Mutational variants of an antibody Fv against an Aneurinibacillus helix-turn-helix transcriptional regulator

Target, a helix-turn-helix transcriptional regulator from Aneurinibacillus: MNERMNERMYWKLLRVKKGIKIKQIAEHIGCSLSYLARYEKGVVDMIDKKVKGYREYIKQYEPTEK

Starting Fv (VH and VL, each numbered sequentially): VH: QVQLVQSGAEVKKPGSSVKVSCKASGGTISNALISWVRQAPGQGLEWMGWILPSKRFANYAQKFQGRVIITADESSNTAYMELNSLKSEDTAVYYCAKAPFQELGDYSSYLDDELDIWGQGTMVTVSS VL: DIVLTQTPLSLPVSLGDQASISCRSSQSLRHSNGNNYIHWYLQKPGQSPKLLIYKTSNRFSGVPDRFSGSGSGTDFTLKISRVEAEDLGVYFCSQLTETLRYTFGAGTKLELK

Backbone model:
């Protein structure tokens, strides 16, 4: 639905704003880079557990590096 | 070079609505973020919301949620801001401004969010 | 949301003076790419705001080199080495929050004594 796609776009923008690479999250939740990229575009779905892990990673991320 | 040209000044009664347009030239709005910012007389800048036209995705300041609608028409290269239920405290100059907001590829990890080009402003006066 | 606190709110100067304007954020603005995403705008009397400095220290096209920005983390400074009449107006710092909302400092009015 449009609201679900809007939520994915919101979280993708939040990830990008924080400077989080998709690889970091894919490794954390246990999926391929391609799969997570397609999830963000709305092409595929992820199970609720992985969606939660993805969102929590973004929320808790603190950029502390140069 | 991109330019943003806004619609003309408006005088409105309390309770009515206003819709301000922001037309881009010299570049497309499809690859940009268009933000709306207002300034009451003698006051600072107050962000209202933004839209990503190519994604039809808008984000609003909490203060304006439910009263503001931000839209875009890619075919006319124009963004719009509609503010409903006008009150005298809505008297302000309304600006559109764009951020470069590079196209987000599959693996993008950066965001250019500076508002590099501003429209000339649209004065909206709300008086009884 | 992130609060930006500008000091001073009014900065009276004589032409030729050096001017220094502070912007402090309630949270770090550092990105993992090493940049701090704070931007400075100048609004001259009767005009719309215009981008002056982006990402802390980068001058936008056409901005004279007497303008410089510095800082990191939560503390940022805009300096003007020799104030000219065309520099008078209100300076705003700004950032896009982690919740994707723009915020602005209250502004610093640079004005003649």
């Amino acid at each position: 639905m449009n609201e679900r796609m809007n939520e994915r776009m919101y979280w993708k923008l939040l990830r990008v704003k924080k400077g989080i690479k998709i690889k970091q999250i894919a490794e954390h939740i246990g999926c391929s880079l391609s799969y997570l990229a397609r999830y963000e575009k709305g092409v595929v779905d992820m199970i609720d557990k992985k969606v939660k892990g993805y969102r929590e990673y973004i929320k808790q991320y603190e950029p502390t590096e140069k | 070079q991109v330019q943003l040209v806004q619609s003309g000044a408006e005088v409105k009664k309390p309770g009515s609505s206003v819709k301000v347009s922001c037309k881009a030239s010299g570049g497309t709005i499809s690859n940009a973020l268009i933000s709306w910012v207002r300034q009451a007389p003698g006051q600072g800048l107050e962000w209202m919301g933004w839209i990503l036209p190519s994604k039809r995705f808008a984000n609003y300041a909490q203060k304006f949620q439910g009263r503001v609608i931000i839209t875009a028409d890619e075919s006319s290269n124009t963004a719009y801001m509609e503010l409903n239920s006008l009150k005298s405290e809505d008297t302000a100059v309304y600006y559109c401004a764009k951020a470069p907001f590079q196209e987000l590829g599959d693996y993008s990890s950066y965001l250019d969010d500076e508002l590099d080009i501003w429209g000339q402003g649209t004065m909206v006066t709300v008086s009884s | 949301d992130i609060v930006l606190t500008q000091t001073p709110l009014s900065l009276p100067v004589s032409l030729g003076d050096q001017a220094s304007i502070s912007c402090r954020s309630s949270q770090s603005l550092r990105h993992s790419n090493g940049n701090n995403y704070i931007h400075w705008y100048l609004q001259k009397p009767g005009q719309s705001p215009k981008l002056l400095i982006y990402k802390t220290s980068n001058r936008f096209s056409g901005v004279p080199d007497r303008f410089s920005g510095s800082g990191s983390g939560t503390d940022f400074t805009l300096k003007i080495s020799r104030v000219e009449a065309e520099d008078l107006g209100v300076y705003f710092c700004s950032q896009l929050t982690e919740t994707l909302r723009y915020t602005f400092g209250a502004g610093t009015k640079l004005e003649l004594k």

All structures and binding outcomes came from prediction, not measurement.

1. VH Y110T and D113E were introduced into the starting Fv, where VH Tyr110 grazed target Val16 and VH Asp113 formed a salt bridge with target Lys17. The predicted effect was improved binding, and this variant became the parent. Both contacts persisted, and VH Glu103 gained a salt bridge to target Lys12. The longer glutamate may reach Lys17 more comfortably, but neither mutation was tested alone.

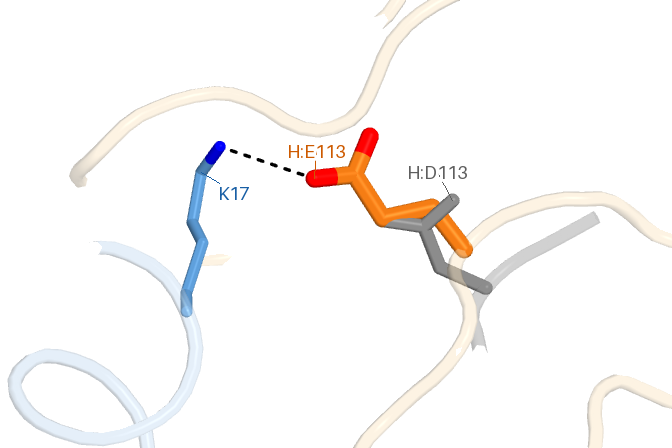
VH D113E beside target Lys17, with the old side chain gray, the new one orange and the target blue. Throughout, dashed lines are the polar contacts of just the one model drawn; the text counts only contacts that most of the models share.

2. VH S109Y replaced a serine resting against target Val16. It was computed to be unfavorable and was discarded. The complex could not be modelled reliably, so contacts offered no explanation.

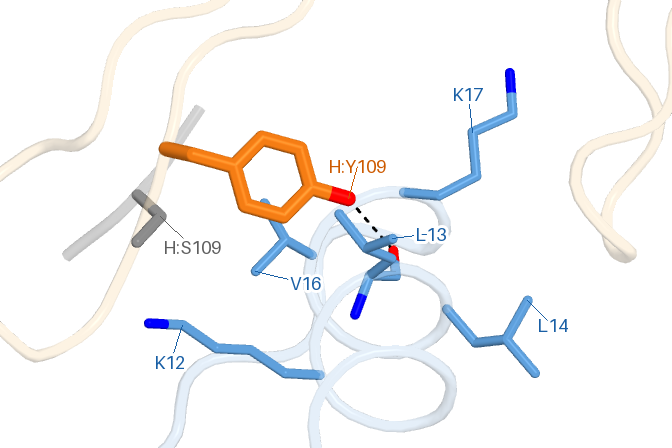
VH S109Y with target Lys12, Leu13, Leu14, Val16 and Lys17.

3. The next variant combined VH W50L and K55W with VL N33Q. VH Trp50 had contacted target Leu13 and VH Lys55 target Met9, while VL Asn33 lacked a stable partner. The combination helped predicted binding and became the parent. In a shifted pose, VH Trp55 covered target Met9, Lys12 and Leu13, whereas VH Leu50 and VL Gln33 made no lasting contact. An indole plausibly suited this largely nonpolar patch better than a positive charge near Lys12.

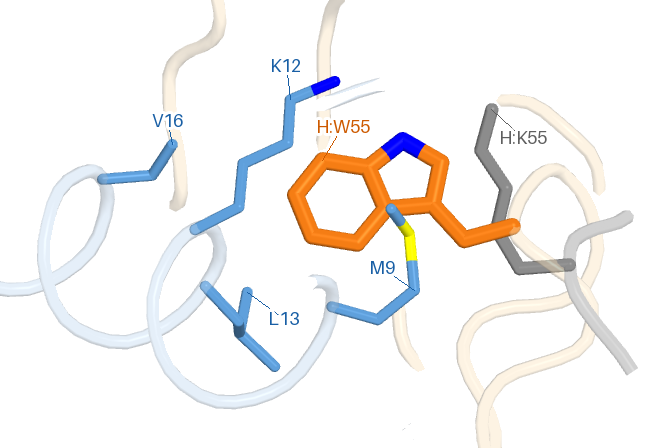
VH K55W with target Met9, Lys12, Leu13 and Val16.

4. VH L104F and S109V altered a leucine without consistent contact and the serine on target Val16. Modelled binding was flat against the parent, which was retained. VH Phe104 found no partner and VH Val109 still met Val16, so the added hydrophobicity apparently bought little.

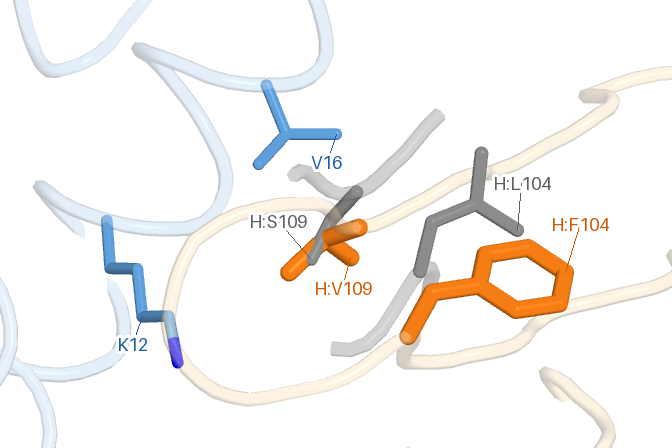
VH S109V and L104F with target Lys12 and Val16.

5. VH F57L and Y107N accompanied VL S32T. VH Phe57 had lain against target Asn6, Met9, Tyr10 and Leu13, and VH Tyr107 against target Leu33, Ser34 and Ala37; VL Ser32 brushed target Glu62. The variant was expected to weaken binding greatly and was dropped. The pose moved: VH Leu57 kept only Met9 and Tyr10, VH Asn107 made glancing contacts, and VL Thr32 disengaged. VL Glu98 also lost its salt bridge to target Lys18. Reduced aromatic packing was a likely cause.

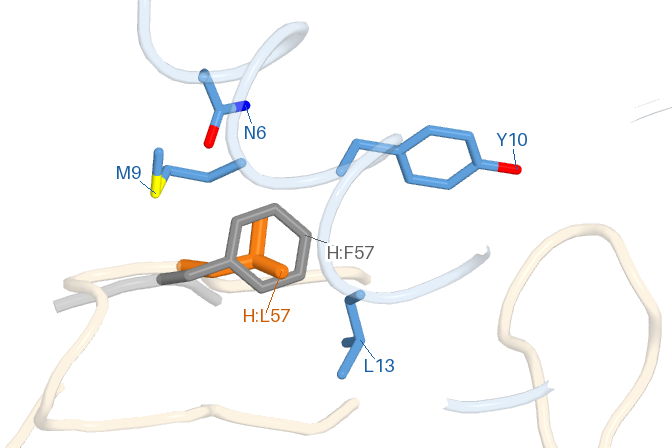
VH F57L with target Asn6, Met9, Tyr10 and Leu13.

6. VH F101R and Y107S removed rings that respectively skimmed target Val16 and covered target Leu33, Ser34 and Ala37. The Fv was predicted to bind neither more tightly nor more loosely, and the parent stood. Neither new residue engaged, but the Fv repositioned, bringing VH Leu104 onto target Leu13 and VH Asp106 onto target Ala37, perhaps in compensation.

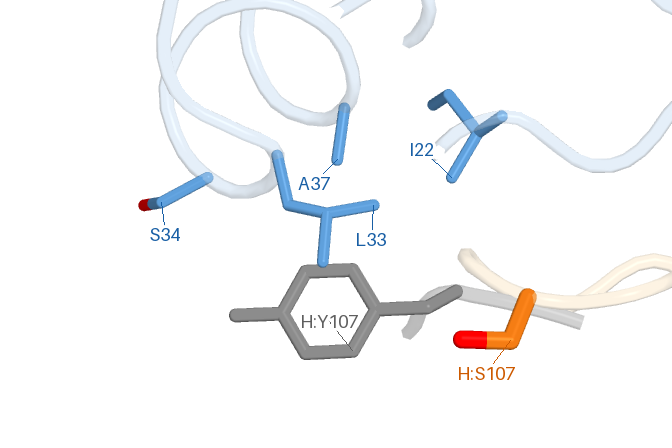
VH Y107S with target Ile22, Leu33, Ser34 and Ala37.

7. VH Y107T changed only the tyrosine on target Leu33, Ser34 and Ala37. It did essentially nothing to computed binding and was not adopted. VH Thr107 settled against target Ile22 and Leu33, suggesting that the ring was dispensable despite its broad contacts.

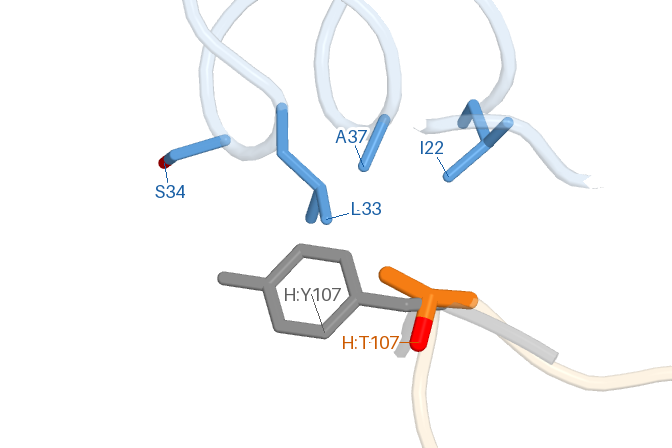
VH Y107T with target Ile22, Leu33, Ser34 and Ala37.

8. VH F57M and Y107N were joined by VL N35K. The two rings had occupied the target's Asn6–Leu13 and Leu33–Ala37 patches, respectively, and VL Asn35 touched target Pro63. The prediction was strongly unfavorable, and the parent was kept. In an altered pose, VH Met57 only brushed Asn6 and Leu13, and the other new residues held no stable contact. Given the tolerance at VH 107, losing VH Phe57 seemed the likeliest cause, although no mutation was isolated.

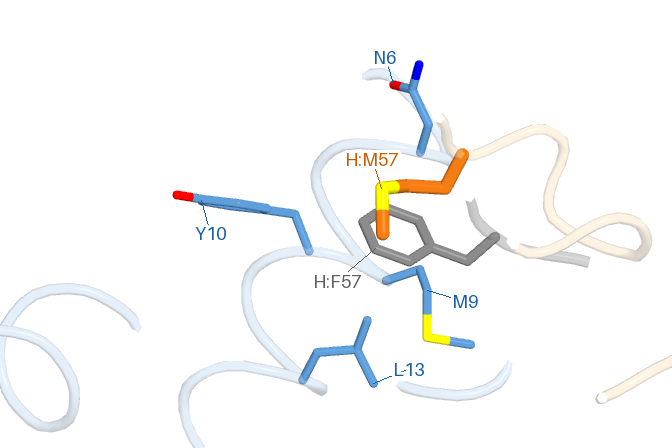
VH F57M with target Asn6, Met9, Tyr10 and Leu13.

9. Next came VH L50W, restoring tryptophan where leucine had no persistent contact. It helped predicted binding and gave the new parent. The pose adjusted, VH Trp50 regained target Leu13 as VH Phe57 left it, and VH Glu103 again paired with target Lys12. The larger side chain probably bridged a gap that leucine could not, implying that variant 3 had improved despite W50L.

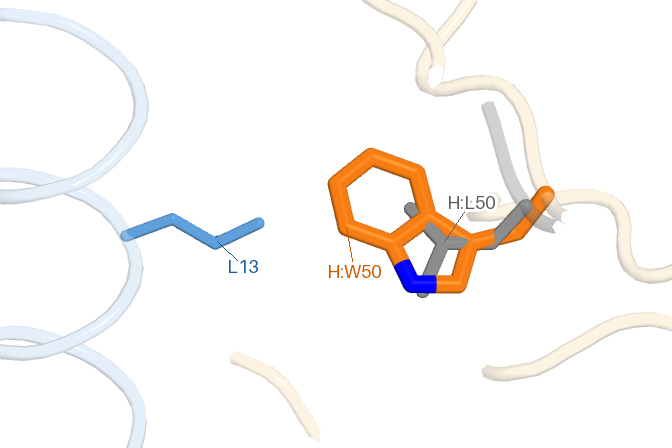
VH L50W with target Leu13.

10. VH D106S, Y107F and L111F were combined. VH Asp106 had paired with target Lys41, VH Tyr107 covered target Ile22, Leu33, Ser34 and Ala37, and VH Leu111 grazed target Leu13 and Val16. Modelled binding was down against the parent, which was retained. VH Ser106 hydrogen-bonded to Lys41, VH Phe107 lost Ile22, and VH Phe111 lay against target Leu13 and Lys17. Losing the salt bridge may have outweighed the added packing.

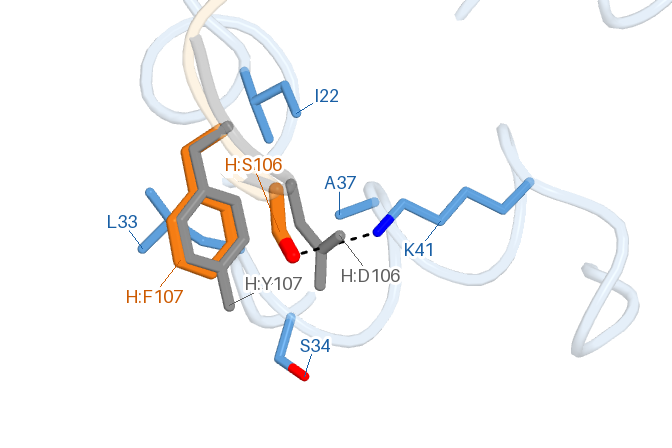
VH Y107F and D106S with target Ile22, Leu33, Ser34, Ala37 and Lys41.

11. VH E113W and VL N35W replaced, respectively, the glutamate paired with target Lys17 and an asparagine hydrogen-bonded to the backbone of target Lys18. The expectation was much weaker binding, and the variant was rejected. VH Trp113 scarcely reached target Leu13 and Lys17, while VL Trp35 made a backbone hydrogen bond with Lys17 and lay along target Pro63–Lys66. Contact with this possibly flexible tail seemed a poor substitute for the salt bridge.

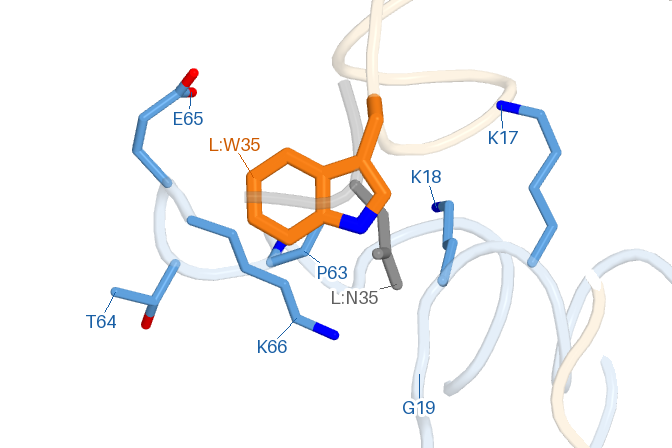
VL N35W with target Lys17–Gly19 and Pro63–Lys66.

12. VH W55K and T110V changed the tryptophan spanning target Met9, Lys12 and Leu13 and a threonine lightly touching target Val16. The pair made a predicted looser binder and was set aside. VH Val110 kept the light contact, but VH Lys55 packed only against Met9 and sat near Lys12. Lost packing and charge repulsion were plausible causes, consistent with variant 3.

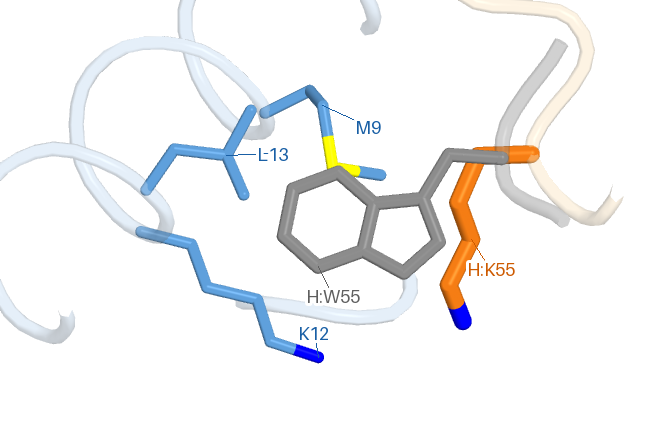
VH W55K with target Met9, Lys12 and Leu13.

13. VH T110W alone enlarged the residue bordering target Val16. Its effect was to reduce predicted binding, so threonine stayed. The tryptophan touched Val16 just as faintly, leaving the result unexplained by contacts. Together with variant 1, it suggested that this loop position accommodates bulky rings poorly.

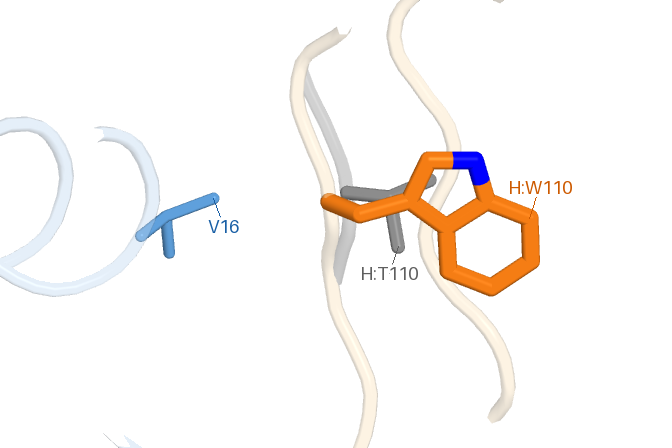
VH T110W with target Val16.

14. VH E113F was combined with VL T97P and L100R. VH Glu113 had paired with target Lys17, which VL Thr97 grazed, and VL Leu100 nestled among target Tyr10, Leu13, Leu14 and Lys17. The set was computed to be highly unfavorable and was discarded. The Fv shifted, VH Phe113 and VL Pro97 lacked stable contacts, and VL Arg100 retained only Tyr10. Removing a salt bridge and placing a charge in a hydrophobic patch may both have contributed.

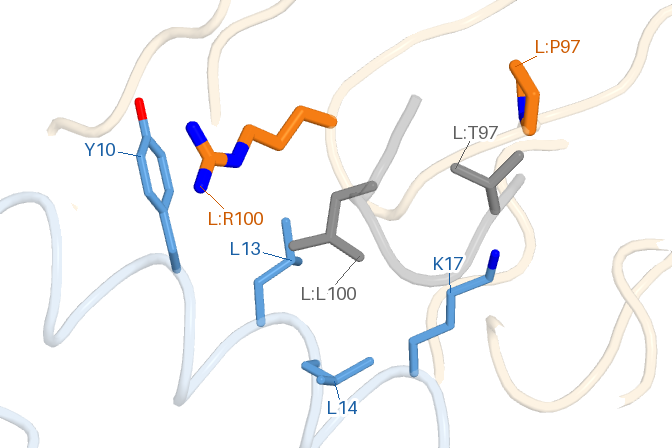
VL L100R and T97P with target Tyr10, Leu13, Leu14 and Lys17.

15. VL S32G removed a side chain in marginal contact with target Lys18 and Glu62. It did not appreciably change predicted binding, and the parent was kept. Glycine made no lasting contact, suggesting that the serine had contributed little.

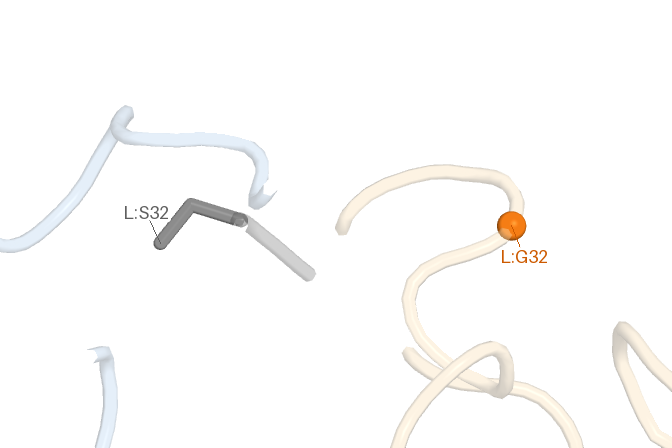
VL S32G, with the parent overlaid on the new pose and no target residue close enough to draw.

Variant 9 was the best overall, differing from the start by VH K55W, Y110T and D113E and VL N33Q. Its predicted binding was far better than that of the starting Fv, and its interface was modelled with moderate confidence.

Final Fv: VH: QVQLVQSGAEVKKPGSSVKVSCKASGGTISNALISWVRQAPGQGLEWMGWILPSWRFANYAQKFQGRVIITADESSNTAYMELNSLKSEDTAVYYCAKAPFQELGDYSSTLDEELDIWGQGTMVTVSS VL: DIVLTQTPLSLPVSLGDQASISCRSSQSLRHSQGNNYIHWYLQKPGQSPKLLIYKTSNRFSGVPDRFSGSGSGTDFTLKISRVEAEDLGVYFCSQLTETLRYTFGAGTKLELK

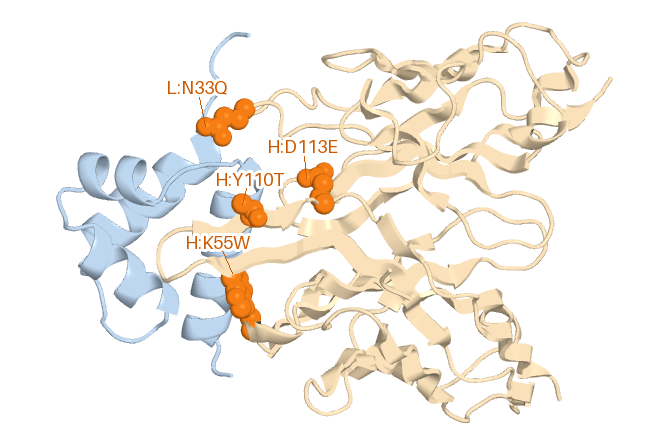
The final complex, with the target pale blue, the Fv pale orange and side chains differing from the start as orange spheres.

The predictions favored nonpolar coverage of the target helix bearing Met9, Tyr10, Leu13 and Leu14, supplied by VH Trp50, Leu52, Trp55 and Phe57 and VL Leu100. Around it they favored acidic side chains, with VH Glu103, Asp106 and Glu113 and VL Glu98 meeting target Lys12, Lys41, Lys17 and Lys18, respectively. Of these binder residues, only VH Trp50 was tested alone; the other preferences were inferred from combined mutations or contacts. Compact residues suited VH 109 and 110, whereas VH 107 and VL 32 tolerated smaller replacements. The predictions argued against large aromatics at VH 109, 110 and 113, positive charge at VH 55 or VL 100, and loss of the ring at VH 57.